# Shaping a minibinder against a DUF86 protein

The starting design is a 91-residue minibinder that lays its second and fourth helices against a DUF86 domain-containing protein from an Anaerolineae bacterium.

Target: MTALKQLVDDLVRKTSDVETYTAEGRTAFFADTRTQDAVIRCYEVIGEAVKRMPKAFLARFPEVDWQAVAGFRDFLIHRYDKVDLEIVWAAVEQLPALRSVVETMAADPEVLADDEADFI

Starting design: MSREELEELKRELKELIEAEPYGPPRRSLLYAYAFIVEFGPPIEVLREDVRELREFLERSSEMSEEEFEEELMRLIREAIRRRRRERERRR

The two are predicted to dock like this:
Amino acid sequence: MTALKQLVDDLVRKTSDVETYTAEGRTAFFADTRTQDAVIRCYEVIGEAVKRMPKAFLARFPEVDWQAVAGFRDFLIHRYDKVDLEIVWAAVEQLPALRSVVETMAADPEVLADDEADFI
Amino acid sequence: MSREELEELKRELKELIEAEPYGPPRRSLLYAYAFIVEFGPPIEVLREDVRELREFLERSSEMSEEEFEEELMRLIREAIRRRRRERERRR
Repeated sequence: MTALKQLVDDLVRKTSDVETYTAEGRTAFFADTRTQDAVIRCYEVIGEAVKRMPKAFLARFPEVDWQAVAGFRDFLIHRYDKVDLEIVWAAVEQLPALRSVVETMAADPEVLADDEADFI
Repeated sequence: MSREELEELKRELKELIEAEPYGPPRRSLLYAYAFIVEFGPPIEVLREDVRELREFLERSSEMSEEEFEEELMRLIREAIRRRRRERERRR
């Protein structure tokens, strides 16, 4: 089983990656297939990490509907050859709210305690 | 203020999605909808989202998988457009 710290690190890294990849804005995103694919992959990793997290841990952060986050990954995978880019961009527009919660998760004592076990 | 109303609308949205025992294809579309609509809209926008979803779900049992996908994708796009219009009005 992947340690909780690793899963939270994936969330931190991938939400940060989305921010970086979309920094040039909407027009650049719609013009660049590589950026589109990279962003979609980030949301797939985010959803997969959430699917693997203990439900009791996720319940401590009710600001986010974590089932919706995991379900968005399933939606992207099911439609990878027909992904509606407007939907992906709408997810990007909401990223700051998700990132705020992910940063709080990363500072949680349970995650920090797991980190010590993983790096010994 | 309106914090309690927002949380009640989010709860209603989740209850609507979870009330139907849909299989994975329909379920993943409903969760994609939930993901798009949940973050930070004005309450009036979220009320309209919830109203549209409720009406859609009442009709959905008679839809084919293709009809369900097409109609729900339209609702998702309307929710996105509604949010964009709201942002423009506030400028």

Helix 2 and the following loop cover a largely hydrophobic target surface that includes Phe72, Phe75 and Ile87. Helix 4 adds packing and salt bridges. All structures and changes in binding here are predictions, not measurements. Substitutions are always in the binder, and each variant is compared with the current lead, initially the starting design.

## 1. What does Ala32Arg do in helix 2?

Ala32Arg is predicted to be strongly deleterious. The alanine sits against target Phe75, and with arginine the complex has no reliable modelled arrangement. A long, charged side chain probably cannot fit this hydrophobic spot.

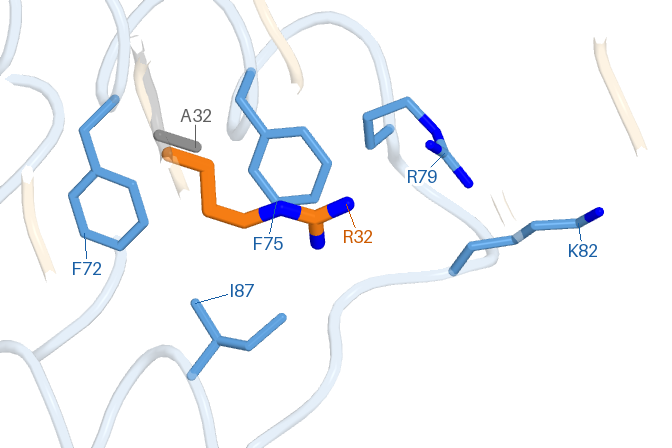
Ala32Arg near target Phe72, Phe75 and Ile87, with the old side chain gray, the new one orange and target residues blue. These views use one predicted model apiece and draw its polar contacts as dashes; the text goes by what most predictions agree on, which may be fewer bonds.

## 2. How does Ile36Glu + Phe39Tyr fare?

Ile36Glu + Phe39Tyr underperforms badly in silico. Position 36 keeps target Ile87 but loses Ala90 and a backbone hydrogen bond to Gln94. Loop residue Phe39 touches target Val64, Gln94, Ala97 and Leu98, whereas tyrosine retains only Gln94. Both substitutions add polarity to hydrophobic packing, so either could be responsible.

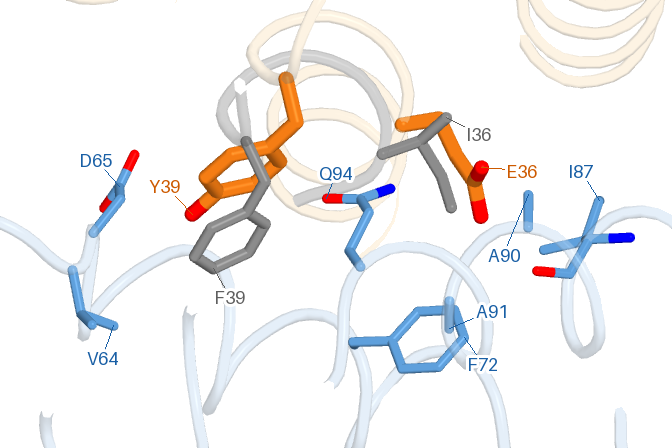
Ile36Glu + Phe39Tyr with target Val64, Ile87, Ala90 and Gln94.

## 3. What follows from the charge reversal Glu69Arg?

Glu69Arg is predicted to be neutral. This helix 4 position trades its salt bridge with target Arg79 for one with Asp81, and hydrogen-bonds to the target's Tyr80 backbone. The new contacts may simply offset the old.

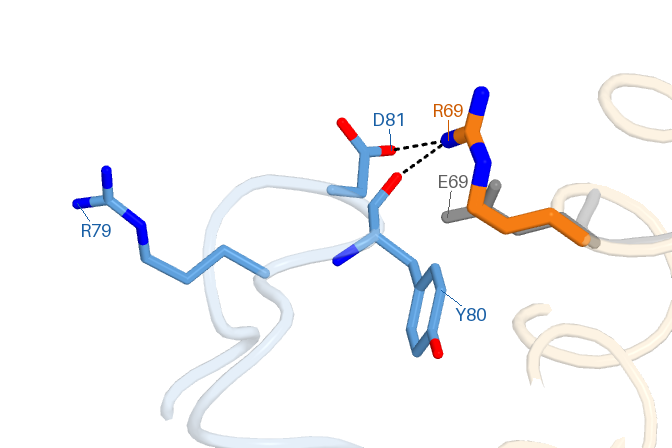
Glu69Arg beside target Arg79, Tyr80 and Asp81.

## 4. What happens with Leu29Ala?

Leu29Ala outperforms the starting design in silico and becomes the current lead. Alanine still touches target Phe75 from helix 2, while binder Met73 gains contact with target Arg79. The smaller side chain may let the helices settle more comfortably.

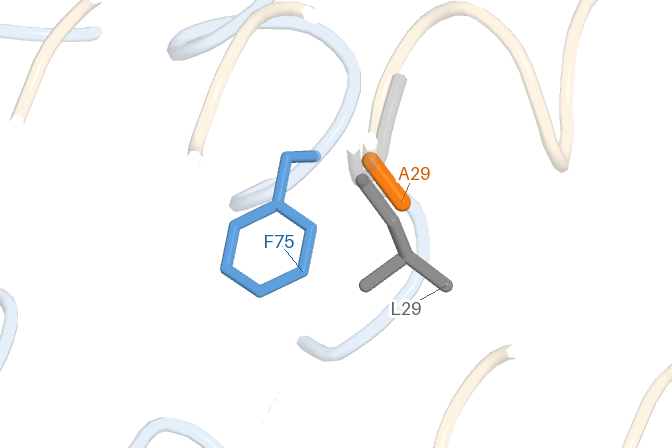
Leu29Ala next to target Phe75.

## 5. Where does Glu38His + Ile80Phe leave the design?

Glu38His + Ile80Phe is predicted to be highly deleterious. Histidine removes a like-charge pairing with target Asp65, and its hydrogen bond goes to the backbone of target Glu63 instead. In helix 4, phenylalanine leaves target Ile87 for Trp89 and Glu93, keeping Ala90. Losing Ile87 may matter, but neither substitution is tested alone.

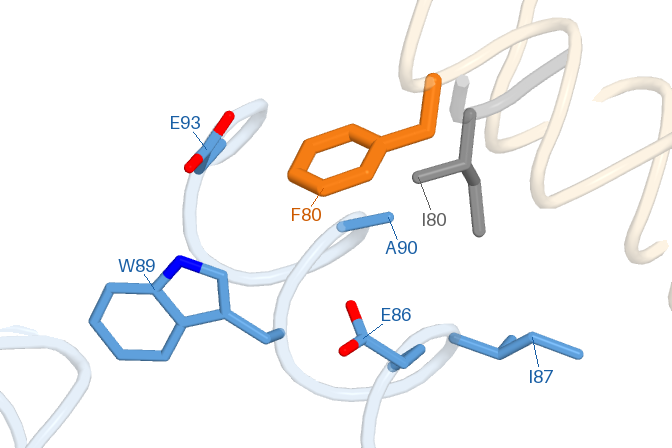
Ile80Phe among target Ile87, Trp89, Ala90 and Glu93.

## 6. How does Phe39Ile + Ile80Met + Arg84Ala compare?

In silico, Phe39Ile + Ile80Met + Arg84Ala underperforms by a wide margin. Ile39 exchanges target Ala97 for Leu98, and Met80 loses target Ile87. Ala84 escapes the like charge of target Arg26 but forfeits salt bridges to Glu86 and Glu93. Any of these could contribute.

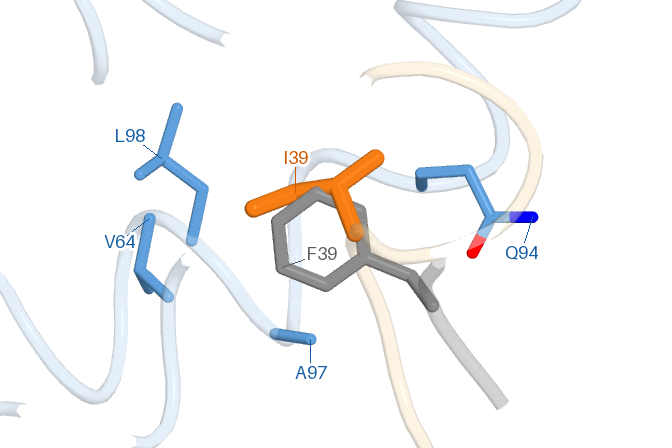
Phe39Ile with target Val64, Gln94, Ala97 and Leu98.

## 7. What comes of Ala29Leu + Ile76Trp + Arg84Trp?

The prediction for Ala29Leu + Ile76Trp + Arg84Trp is strongly deleterious. Restoring leucine undoes the earlier beneficial substitution. Trp76 reaches target Phe72 and Phe75 as well as Ile87, while Trp84 gives up its salt bridges and rests against target Arg26. Binder Tyr31 loses target Gly71, so the added bulk may displace helix 2.

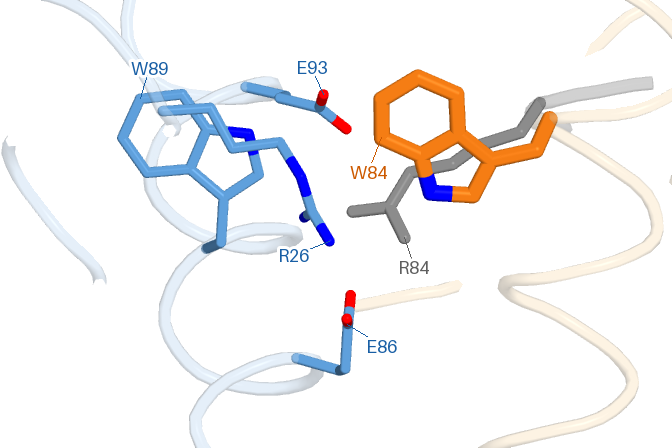
Arg84Trp near target Arg26, Glu86 and Glu93.

## 8. What is the effect of Met73Trp + Ile80Met?

Met73Trp + Ile80Met greatly underperforms the current lead in silico. Tryptophan keeps methionine's contacts with target Phe75, Arg79 and Ile87 and adds Asp84. Position 80 again loses target Ile87, a recurring suspect, although crowding by tryptophan is also plausible.

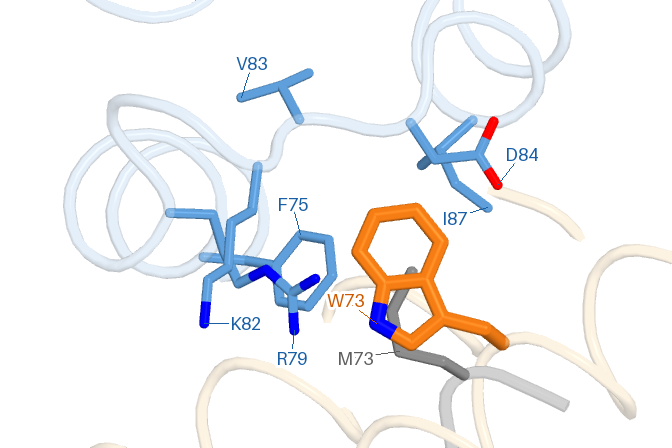
Met73Trp among target Phe75, Arg79, Asp84 and Ile87.

## 9. Does Ser28Ala make a difference?

Ser28Ala is neutral in the prediction and is not kept. Serine touches target Asp74, and alanine also touches Phe75. The hydroxyl appears dispensable at this helix 2 position.

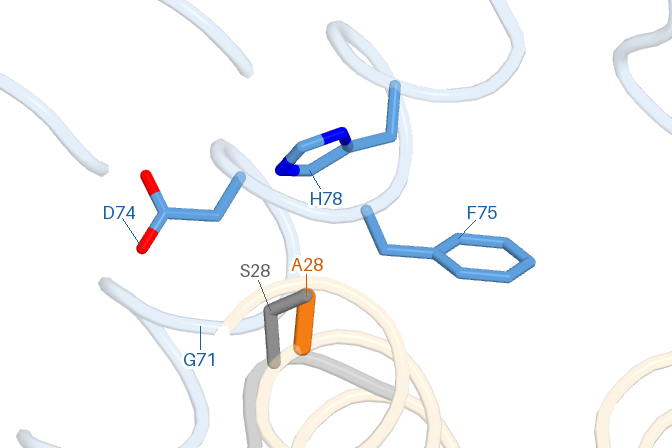
Ser28Ala beside target Asp74 and Phe75.

## 10. How does Glu69Val + Ile76Met perform?

Glu69Val + Ile76Met is predicted to be beneficial and becomes the current lead. Valine keeps the packing against target Arg79, whose salt bridge passes to binder Glu70. Met76 retains target Ile87 and adds Phe75. Flexible methionine may fit where rigid tryptophan would not, though both were tried only in combinations.

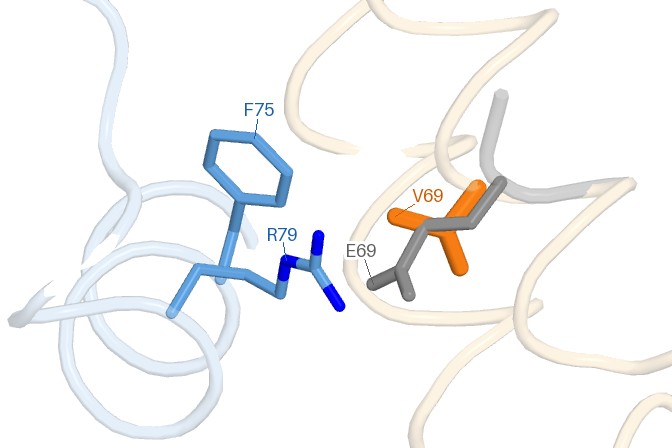
Glu69Val with target Phe75 and Arg79.

## 11. What does Pro24Glu + Ser28Ala + Met73Glu bring?

Pro24Glu + Ser28Ala + Met73Glu outperforms in silico, and all are carried into the current lead. Loop residue Pro24 only grazes target His78, whereas glutamate hydrogen-bonds to it, despite the like charge of target Asp74 nearby. Ala28 keeps serine's contacts. Glu73 still lies against target Phe75 and Ile87 and takes over the Arg79 salt bridge, while binder Glu66 gains one with target Lys82. Since Ser28Ala was neutral earlier, the glutamates are the likelier contributors.

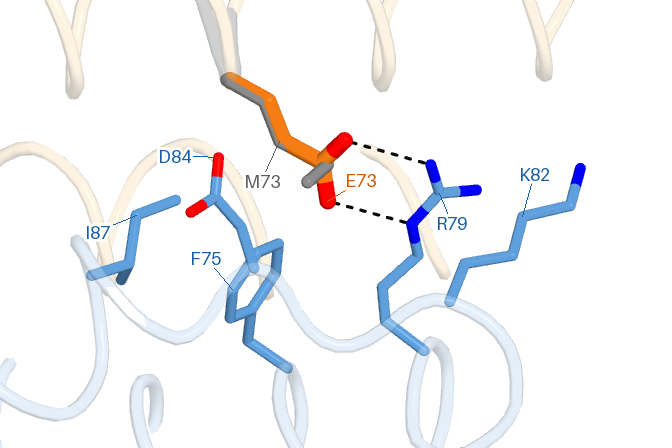
Met73Glu among target Phe75, Arg79, Lys82 and Ile87.

## 12. What changes with Ile36Met?

Ile36Met comes out neutral in silico, so isoleucine stays. Methionine preserves contact with target Ile87 and the backbone hydrogen bond to Gln94, adding Phe72, Ala90 and Ala91. The contacts do not explain why this broader packing brings no gain.

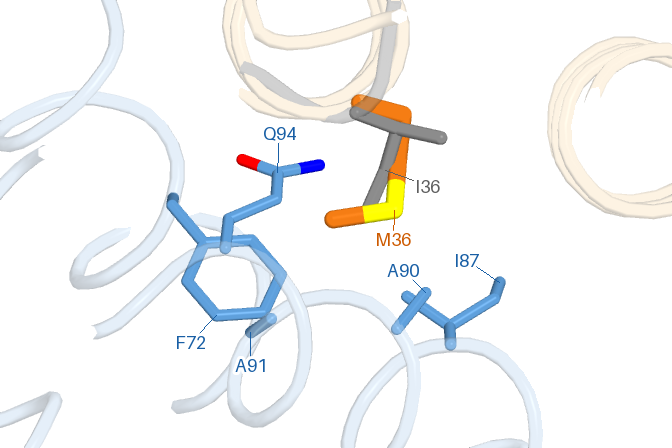
Ile36Met with target Phe72, Ile87, Ala90, Ala91 and Gln94.

## 13. How does Ala28Trp + Phe39Leu turn out?

Ala28Trp + Phe39Leu is predicted to be deleterious. Tryptophan reaches target His78, while binder Glu24 and Pro25 lose it, suggesting competition for space. Leu39 gains a backbone hydrogen bond to target Gln94 but gives up Val64 and Ala97. Either substitution could explain the decline.

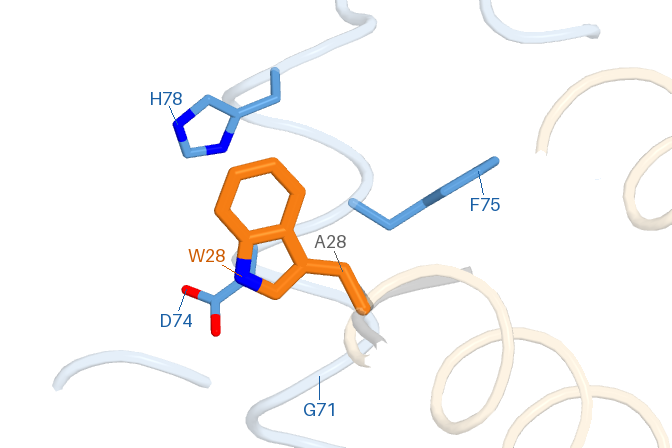
Ala28Trp near target Asp74, Phe75 and His78.

## 14. What results from Glu66Asp + Glu73Gly?

Glu66Asp + Glu73Gly underperforms in silico. The shorter Asp66 loses glutamate's salt bridges to target Arg79 and Lys82. Gly73 loses target Arg79 and Phe75 and only brushes Ile87. Side-chain reach probably matters here, and glycine may also loosen helix 4.

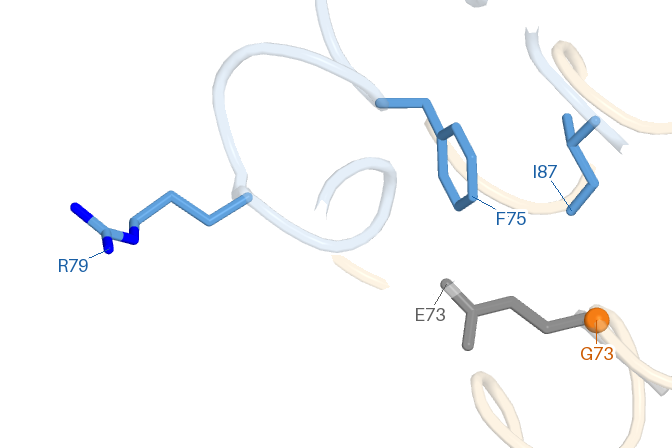
Glu73Gly beside target Phe75, Arg79 and Ile87.

## 15. Where does Ile36Val + Val69Leu + Arg87Gln land?

Ile36Val + Val69Leu + Arg87Gln is deleterious in the prediction. Val36 keeps its backbone hydrogen bond but no longer reaches target Ile87. Leu69 rests on target Arg79 as valine did, and Gln87 loses the salt bridge to target Glu93. The lost packing and charge pairing are plausible causes, but cannot be separated.

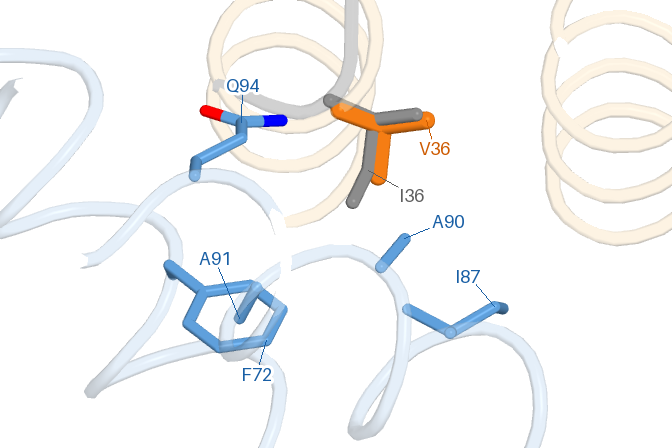
Ile36Val with target Phe72, Ile87 and Gln94.

## 16. What does Tyr31Ala do to the interface?

Tyr31Ala underperforms the current lead in silico. Tyrosine spans target Gln67, Ala68 and Gly71, while alanine reaches only Gly71. Binder Lys14 and Glu24 also lose their bonds to target Asp65 and His78, respectively, so the ring may help position helix 2.

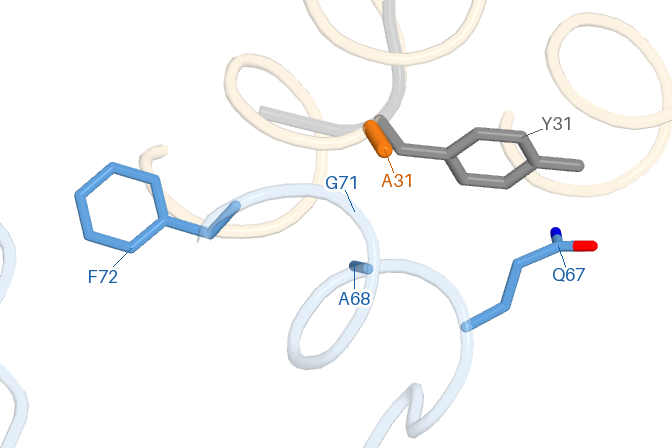
Tyr31Ala near target Gln67, Ala68 and Gly71.

## The final design

The best design is variant 11, carrying Pro24Glu + Ser28Ala + Leu29Ala + Glu69Val + Met73Glu + Ile76Met. It far outperforms the starting design in silico, with a confidently predicted interface.

Final sequence: MSREELEELKRELKELIEAEPYGEPRRAALYAYAFIVEFGPPIEVLREDVRELREFLERSSEMSEEEFVEELERLMREAIRRRRRERERRR

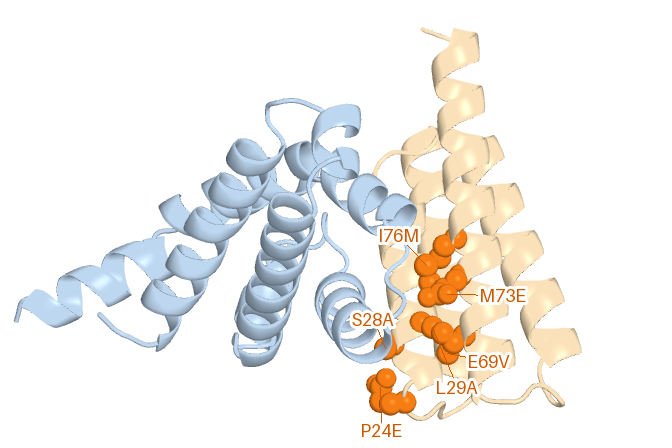
The final complex, with the target pale blue, the binder pale orange and side chains that differ from the start as orange spheres.

## What this target wants from a binder

The predictions favor small side chains where helix 2 crosses target Phe75: alanine at binder positions 29 and 32, and alanine or serine at 28. Further along, they favor aromatic packing from binder Tyr31 and probably Phe39. Binder Phe35, never varied, also sits in this hydrophobic patch.

Around target Ile87, the preferred binder side chains are aliphatic: isoleucine or methionine at 36, methionine at 76 and isoleucine at 80. The evidence for the last two comes only from combined substitutions.

At the edges, the favored design offers glutamates at 24, 66 and 73 to target His78, Lys82 and Arg79, and arginines at 77, 84 and 87 to target Asp84, Glu86 and Glu93. Binder position 69 is comparatively tolerant.

The predictions argue most directly against arginine at 32 and alanine at 31. Combined substitutions also caution against added tryptophans, polar groups in the hydrophobic patch, and side chains too short to reach their partners.